Scientist: The target is a thioredoxin-like protein from Denvervirus: MKVIVYSRNKCMQCKMMKNFFNGLKIPFQEVNVDEDEVGMNELKMLGFQSVPVTHIVNEEGHHWIKGFAPHKVKDAMKL

The starting nanobody, numbered sequentially along its chain, is: QVQLQESGGGLVQAGGSLRLSCAASGGTSSILYMGWFRQAPGKEREFVAASHSVIDSTYYADSVRGRFTISRDNAKNTVYLEMNSLKPEDTAVYYCAASEFGGYFGLPRGRYAFWGQGTQVTVSS

Predicted structure:
Amino acid sequence: MKVIVYSRNKCMQCKMMKNFFNGLKIPFQEVNVDEDEVGMNELKMLGFQSVPVTHIVNEEGHHWIKGFAPHKVKDAMKL
Amino acid sequence: QVQLQESGGGLVQAGGSLRLSCAASGGTSSILYMGWFRQAPGKEREFVAASHSVIDSTYYADSVRGRFTISRDNAKNTVYLEMNSLKPEDTAVYYCAASEFGGYFGLPRGRYAFWGQGTQVTVSS
């Protein structure tokens, strides 16, 4: 299982999503698109226009969850 | 774990072409980038090219841009490196590598957790 949080500077929902994972002690990669042109291109190519976006890779494949959506994230992680 | 197997290396004259292949097996669903690095004698391993596993994003070292093309076949979990207009300075062991990281960490050396054993490419003048 792999978790990636795409974020920006000064993004409250991004902080909330990161705090959710930190509170559960779930490891994740943060990709700050203000500092990571490759990460920005990944979101653009996938058609996302805003952050946060949570990318979850599990046995079923790839899941991208827009916004602060801890319920959808838990479902994709089968928690 | 992910296992990577390269093929297609060999000896070629300057100006020639080669096609490298790298097949991935094992738990490959978490791979976000697959790519190629190379190491010439007495030098450090350097990035050559990478392809995102899901989206159509490719990246190249400046020294190979316009001459090398990376492509993928997701049904076979395989990436290819088509090398054209080869030069003696392209002589190296070419390594396939895979990363589970997104963004720049999917590309920099040291974020690739899985490596092939390498295939020799020799370009004679």
């Amino acid at each position: 299982m792999k978790v990636i949080v795409y974020s920006r500077n000064k993004c409250m929902q991004c902080k909330m999503m990161k705090n959710f994972f930190n509170g559960l002690k779930i490891p994740f990669q943060e990709v700050n698109v203000d500092e990571d042109e490759v990460g920005m291109n990944e979101l653009k190519m996938l058609g996302f226009q805003s952050v946060p976006v949570t990318h979850i890779v599990n046995e079923e494949g790839h899941h991208w969850i827009k916004g602060f959506a801890p319920h959808k994230v838990k479902d994709a992680m089968k928690l | 774990q992910v296992q990577l197997q390269e093929s297609g290396g060999g000896l070629v004259q300057a100006g020639g072409s080669l096609r490298l292949s790298c097949a991935a097996s094992g738990g490959t669903s978490s791979i976000l980038y697959m790519g190629w690095f190379r190491q010439a004698p007495g030098k450090e391993r350097e990035f050559v090219a990478a392809s995102h596993s899901v989206i159509d994003s490719t990246y190249y070292a400046d020294s190979v841009r316009g001459r090398f093309t990376i492509s993928r076949d997701n049904a076979k979990n395989t990436v290819y490196l088509e090398m054209n207009s080869l030069k003696p300075e392209d002589t190296a062991v070419y390594y396939c590598a895979a990363s589970e990281f997104g963004g720049y960490f999917g590309l920099p050396r040291g974020r690739y957790a899985f490596w092939g054993q390498g295939t020799q490419v020799t370009v004679s003048s």

Colleague: Every structure and every effect on binding here is a computed prediction, not a measurement.

Scientist: What do the binder mutations Ser29→Leu in CDR1 and Phe101→Leu in CDR3 do? Ser29 grazes the target's Val57 and His62, and Phe101 rests on its Gln29.

Colleague: The mutant comes out ahead in the prediction and becomes the running best. Leu101 still rests on Gln29, while Leu29 packs against target Glu59 and forms a backbone hydrogen bond to His62. That added anchor may help, though the mutations aren't separated.

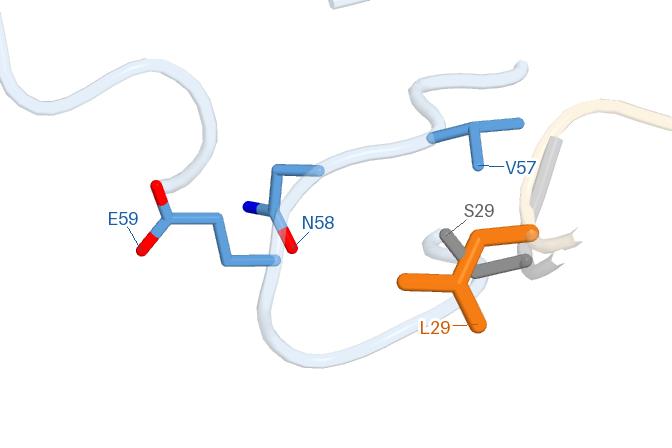
Ser29→Leu beside target Val57, Asn58 and Glu59, with the old side chain gray, the new one orange and target residues blue. Throughout, dashed lines are the polar contacts of just the one model drawn; the text counts only contacts that most of the models share.

Scientist: How about Leu32→Met, Tyr33→Arg and Gly102→Ser? Leu32 touches target His55, Tyr33 packs and hydrogen-bonds with target Glu42, and Gly102's backbone bonds to target Gln29.

Colleague: This falls far behind, with no reliable binding pose predicted. Arginine could pair with Glu42, but perhaps cannot replace the ring's packing.

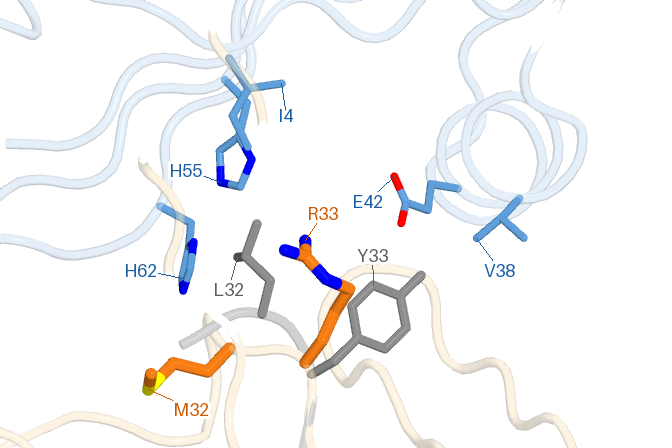
Tyr33→Arg and Leu32→Met near target Glu42 and His55, overlaid on the earlier pose.

Scientist: And Ser57→Glu with Gly102→Asn? In CDR2, Ser57 hydrogen-bonds to target Asn41, while Gly102 holds target Gln29 through its backbone.

Colleague: The prediction puts it far behind, without a trustworthy pose. Glutamate adds negative charge beside an acidic helix, and asparagine may crowd a close backbone contact.

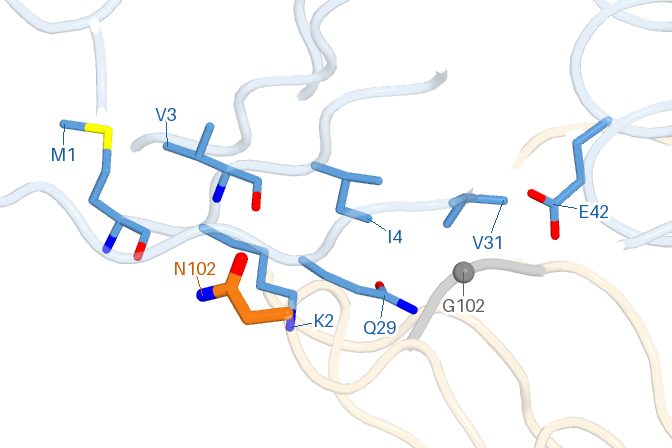
Gly102→Asn near target Ile4, Gln29 and Val31, overlaid on the earlier pose.

Scientist: What of Gly102→His and Gly103→Lys? These glycines make backbone bonds to target Gln29 and Glu42, respectively.

Colleague: That mutant also trails badly, and the model cannot place it confidently. The loop probably lies too close to the target for two large side chains.

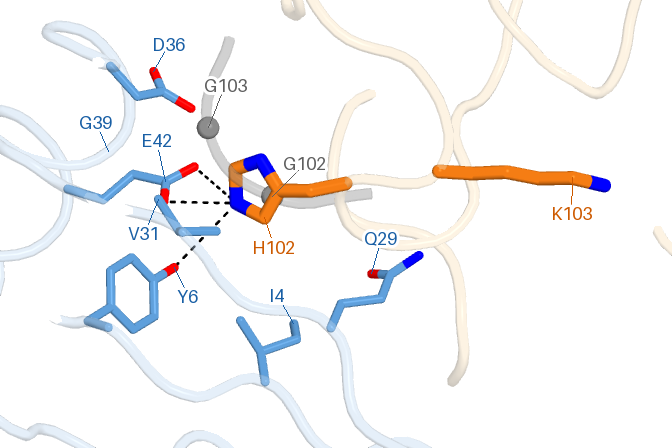
Gly102→His and Gly103→Lys near target Gln29, Asp36 and Glu42.

Scientist: Take Tyr33→Lys, Ile55→Tyr and Asp56→Met. Tyr33 engages target Glu42, Ile55 nestles against the helix at Glu42, Met45 and Leu46, and Asp56 brushes Met45.

Colleague: It comes out far behind, with no dependable pose. Two residues facing Glu42 change together, so lost ring packing at 33 or excess bulk at 55 could be responsible.

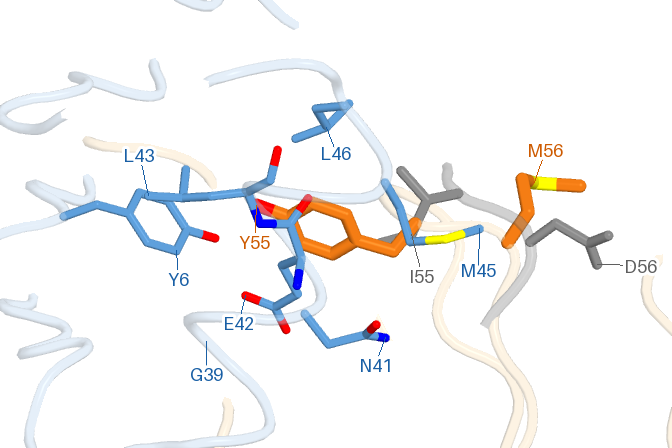
Ile55→Tyr and Asp56→Met near target Glu42, Met45 and Leu46, overlaid on the earlier pose.

Scientist: What about Ser30→Gly, Tyr59→Trp and Leu107→Ile? Ser30 skims the target's Lys2 and Val57, Tyr59 packs on its Val38 and bonds to Asn41, and Leu107 grazes Val38.

Colleague: This one is behind in the prediction. Trp59 covers target Glu37, Val38 and Asn41 but loses the hydrogen bond. Gly30 and Ile107 make no lasting contact, and Leu29's bond to His62 disappears. Broader packing apparently doesn't repay those losses.

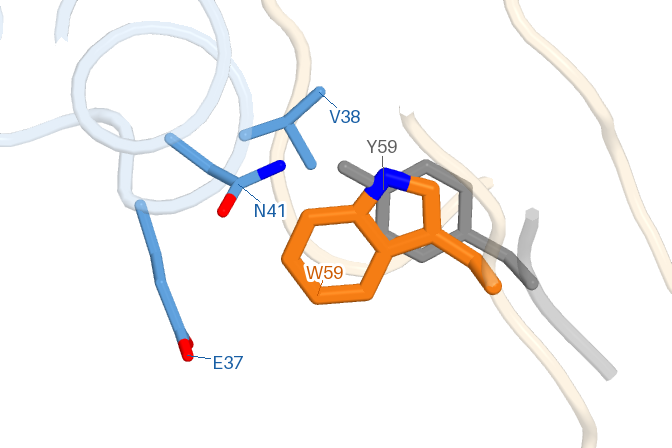
Tyr59→Trp beside target Glu37, Val38 and Asn41.

Scientist: And Leu32→Tyr with Ile55→Gly? Leu32 sits against target His55, and Ile55 against target Glu42, Met45 and Leu46.

Colleague: It drops far behind, and no convincing pose emerges. Glycine probably leaves the hydrophobic Met45 and Leu46 uncovered, though Tyr32 could also interfere.

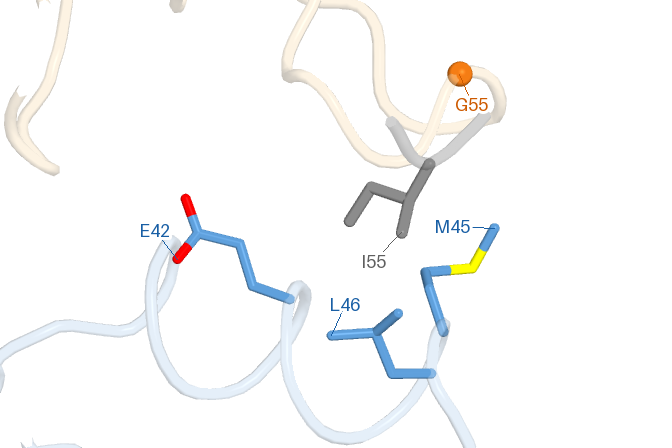
Ile55→Gly beside target Glu42, Met45 and Leu46, overlaid on the earlier pose.

Scientist: What happens with Gly102→Ala, Tyr104→Thr and Pro108→Arg? The backbones of Gly102 and Tyr104 bond to target Gln29 and Asp36, while Pro108 has no stable contact.

Colleague: The mutant comes out ahead, and all three mutations join the running best. Both backbone bonds survive. Ala102 adds packing on target Ile4, Thr104 adds a hydrogen bond to Asp36 and touches Val38, and Arg108 stays clear. A methyl group may fill a space at 102 that suits larger or polar groups poorly.

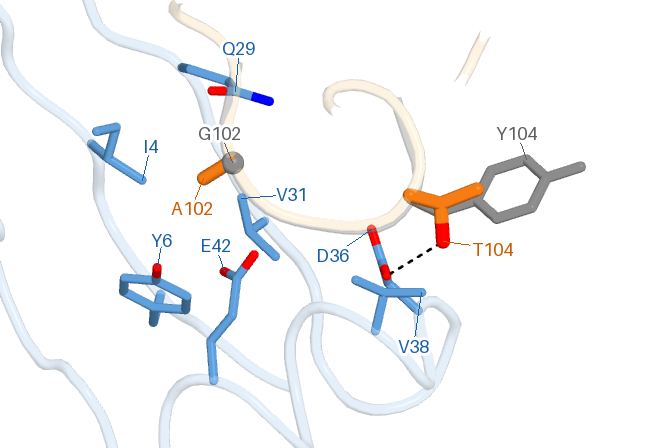
Gly102→Ala and Tyr104→Thr near target Ile4, Gln29, Asp36 and Val38.

Scientist: How do Val54→Leu and Arg111→Gly fare? Val54 lies against target His62 and Trp64, and Arg111 has no lasting contact.

Colleague: They move ahead in the prediction, giving a new running best. Leu54 keeps both partners, Gly111 makes no steady contact, and Leu32 leaves target His55. Leucine may fit those two rings better, but the contacts don't settle the cause.

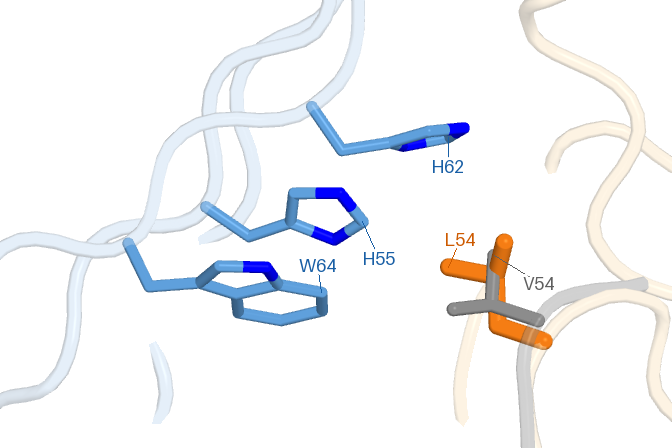
Val54→Leu beside target His55, His62 and Trp64.

Scientist: Consider Ser30→Gln, Leu101→Ile and Leu107→Asp. The old residues graze target Val57, rest on target Gln29 and pack on target Val38, respectively.

Colleague: The prediction leaves this far behind, and the pose shifts. Gln30 reaches target Val57, Asn58 and His62, Ile101 moves to Lys2 and Ile4, and Asp107 lets go of Val38. Tyr33's packing on Glu42, Ala102's on Ile4 and Glu100's backbone bond to Lys2 all vanish. The new contacts seem a poor trade for that central grip.

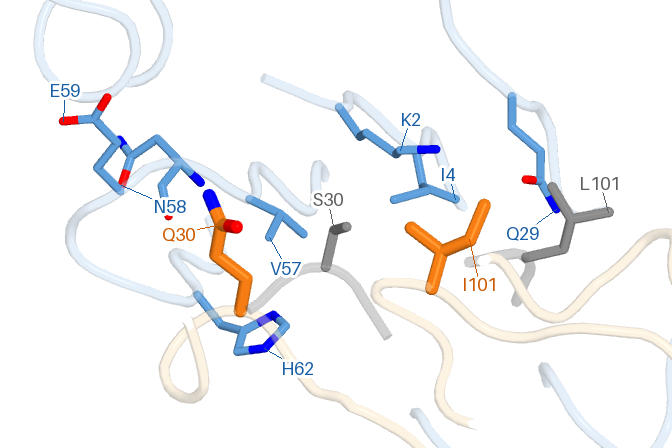
Ser30→Gln and Leu101→Ile near target Lys2, Ile4, Val57 and Asn58.

Scientist: What about His52→Tyr, Glu100→Asp and Ala102→Asn? His52 packs on target Glu42, Glu100's backbone bonds to target Lys2, and Ala102 contacts target Ile4 and Gln29.

Colleague: It ends up far behind, lacking a credible pose. Asparagine at 102 again accompanies a large drop, which suggests crowding, although the other mutations may contribute.

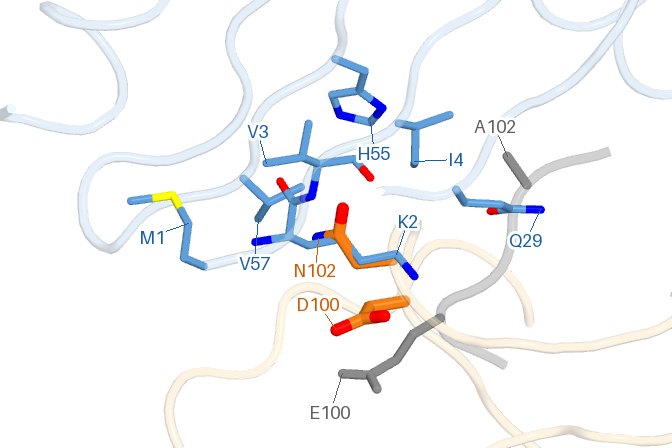
Ala102→Asn and Glu100→Asp near target Lys2, Ile4 and Gln29, overlaid on the earlier pose.

Scientist: And Thr104→Ile with Phe105→Arg? Thr104 bonds to target Asp36 through backbone and side chain, while Phe105 skims target Gln29.

Colleague: They come out about level, so the running best stays. Ile104 keeps the backbone bond and packs on Asp36 and Val38, and Arg105 remains peripheral. Packing can apparently replace the hydroxyl's bond.

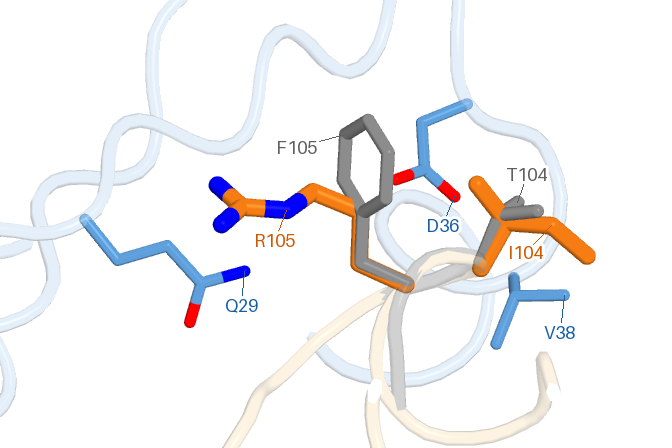
Thr104→Ile and Phe105→Arg near target Gln29, Asp36 and Val38.

Scientist: What do Leu101→Asp and Phe105→Thr do? Leu101 leans on target Gln29, which Phe105 only brushes.

Colleague: The prediction hardly moves. Asp101 retains Gln29 and gains a salt bridge to target Lys2, while Thr105 still just brushes Gln29. The charge pair may only offset the cost of shedding water.

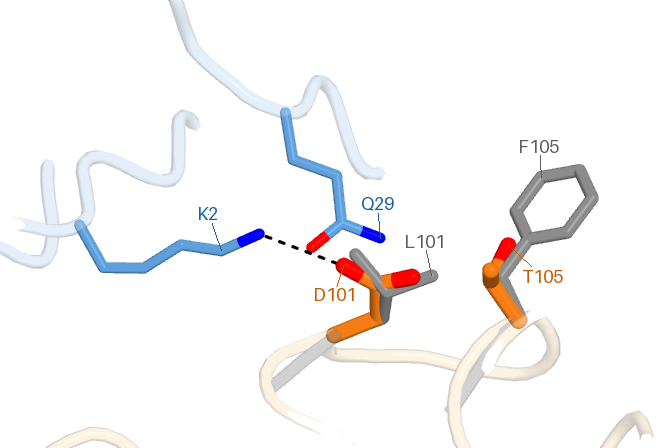
Leu101→Asp and Phe105→Thr near target Lys2 and Gln29.

Scientist: How about Ile55→Asp and Ala102→Gly? Ile55 covers target Glu42, Met45 and Leu46, and Ala102 touches target Ile4 and bonds to Gln29.

Colleague: That mutant lands far behind. Asp55 touches only Met45, and Gly102 keeps its bond but loses Ile4. His52 gains a bond to Glu42, yet Tyr33's packing there goes, as do both bonds to Asn41. Earlier designs tolerate Gly102, so I mainly suspect placing a carboxylate beside Glu42 and a hydrophobic patch.

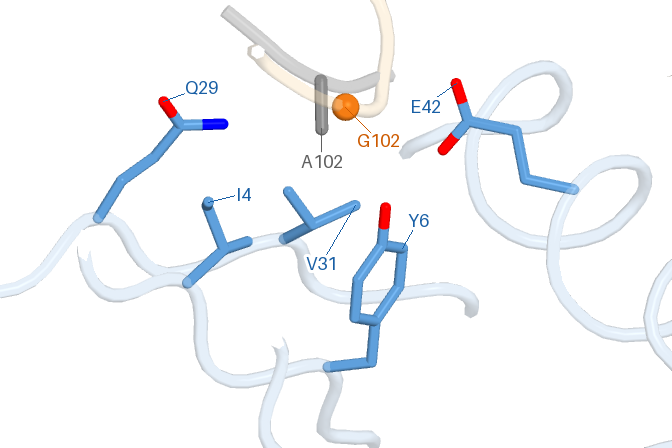
Ala102→Gly near target Ile4, Tyr6 and Gln29.

Scientist: What of Tyr33→Trp and Thr104→Leu? Tyr33 packs and bonds with target Glu42, and Thr104 bonds twice to target Asp36.

Colleague: It is roughly even in the prediction. Trp33 still bonds to Glu42 and packs on Val38, and Leu104 keeps the backbone bond while packing on Asp36 and Val38. Tyr59 loses its bond to Asn41. An aromatic hydrogen-bond donor seems to serve at 33.

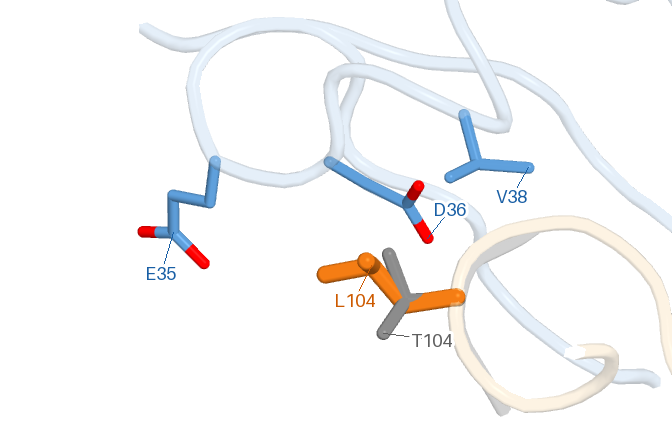
Thr104→Leu near target Glu35, Asp36 and Val38.

Scientist: And Leu29→Gly, Ser30→Thr and Leu101→Phe? Leu29 packs on target Val57 and Glu59 and bonds to His62, Ser30 grazes Val57, and Leu101 meets target Gln29.

Colleague: This draws about level too. Gly29 preserves the backbone bond, Thr30 packs on Val57, and Phe101 rests on Gln29. Neither leucine looks essential, perhaps because the backbone matters more and threonine compensates.

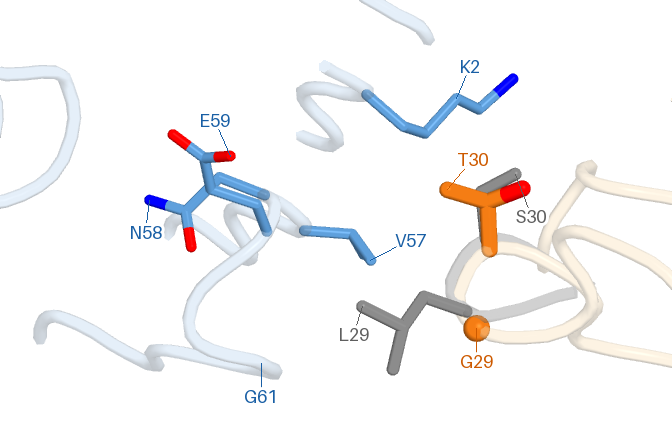
Leu29→Gly and Ser30→Thr near target Val57, Asn58 and Glu59.

Scientist: Take Ser30→Tyr, Ile55→Phe and Phe105→His. Ser30 and Phe105 lightly touch target Val57 and Gln29, respectively, while Ile55 sits on target Glu42, Met45 and Leu46.

Colleague: The mutant comes out behind. Phe55 keeps all three partners, and His105 stays marginal. Tyr30 packs on target Met1 and Val57 and bonds to Met1's backbone, but Leu29's bond to His62 is lost. That loss, or a poorer fit for the ring at 55, may explain it.

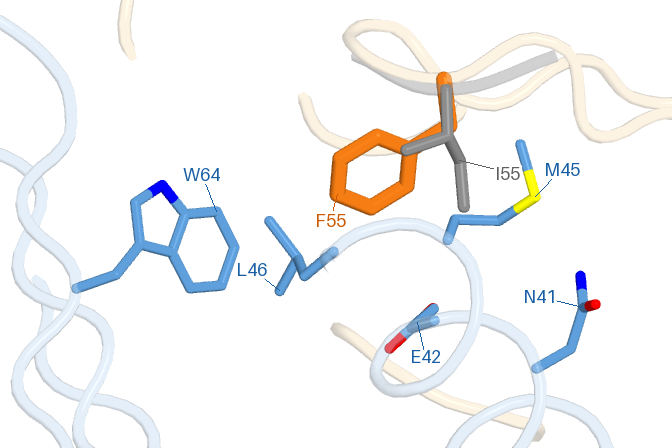
Ile55→Phe beside target Glu42, Met45 and Leu46.

Scientist: What about Ser30→Gly, Tyr33→Ser and Tyr59→Gly? Ser30 skims target Val57, Tyr33 holds target Glu42, and Tyr59 holds target Val38 and Asn41.

Colleague: The prediction has it far behind, with no reliable pose. Removing both rings probably strips away much of the hold on the helix.

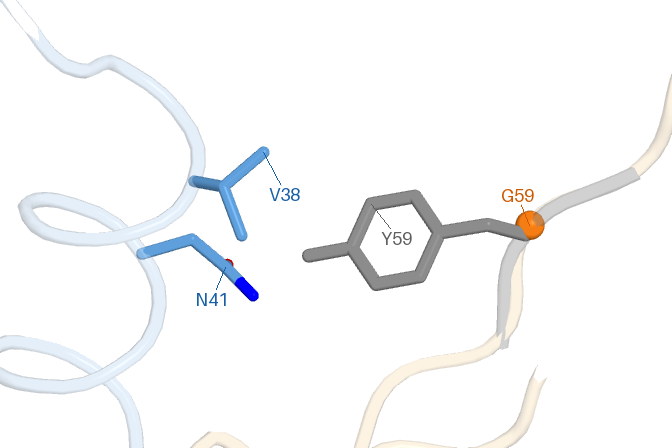
Tyr59→Gly near target Val38 and Asn41, overlaid on the earlier pose.

Scientist: And Leu101→Thr with Thr104→Tyr? Leu101 packs on target Gln29, and Thr104 makes two bonds to target Asp36.

Colleague: It comes out about even. Thr101 only grazes Gln29, while Tyr104 keeps the backbone bond and packs on target Asp36, Glu37 and Val38. Leu32 regains target His55. Tolerating tyrosine again hints that the earlier CDR3 gain owes more to Ala102 than to Thr104.

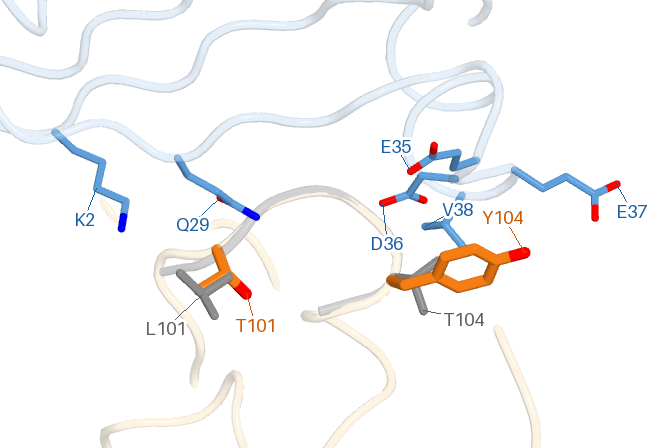
Thr104→Tyr and Leu101→Thr near target Gln29, Asp36, Glu37 and Val38.

Scientist: Which design is best overall?

Colleague: The one carrying Ser29→Leu, Val54→Leu, Phe101→Leu, Gly102→Ala, Tyr104→Thr, Pro108→Arg and Arg111→Gly. It comes out far ahead of the start, with a confidently predicted interface. Its sequence is: QVQLQESGGGLVQAGGSLRLSCAASGGTLSILYMGWFRQAPGKEREFVAASHSLIDSTYYADSVRGRFTISRDNAKNTVYLEMNSLKPEDTAVYYCAASELAGTFGLRRGGYAFWGQGTQVTVSS

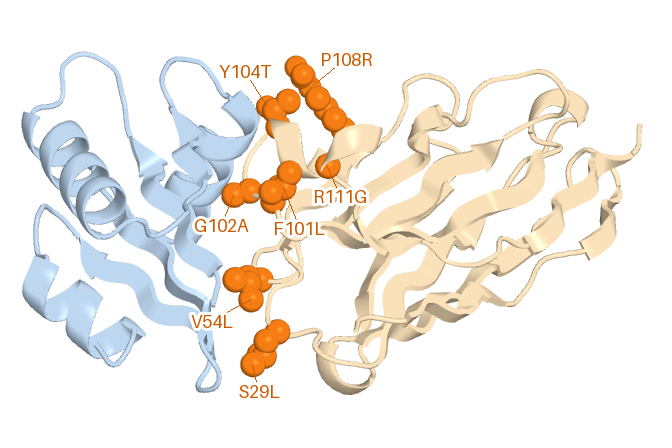
The final complex, with the target pale blue, the binder pale orange and side chains that differ from the start as orange spheres.

Scientist: So what does this target want from a binder?

Colleague: The predictions favor a firm hold on its helix from Val38 to Leu46. On the binder, that means an aromatic hydrogen-bond donor at 33 alongside His52 for Glu42, isoleucine at 55 for Met45 and Leu46, Ser57 and Tyr59 for Asn41, and Leu107 near Val38. Leucine at 54 suits the target's His62 and Trp64.

They also favor keeping backbone bonds from binder positions 29, 100, 102, 103 and 104 to target His62, Lys2, Gln29, Glu42 and Asp36, respectively. Alanine at 102 and glycine at 103 fit that close approach, while 101, 104 and 105 accept varied side chains.

Since mutations come in groups, the warnings are inferences: avoid anything larger than alanine at 102, losing the rings at 33 and 59, acidic residues facing the helix, and extra peripheral contacts that displace the central ones.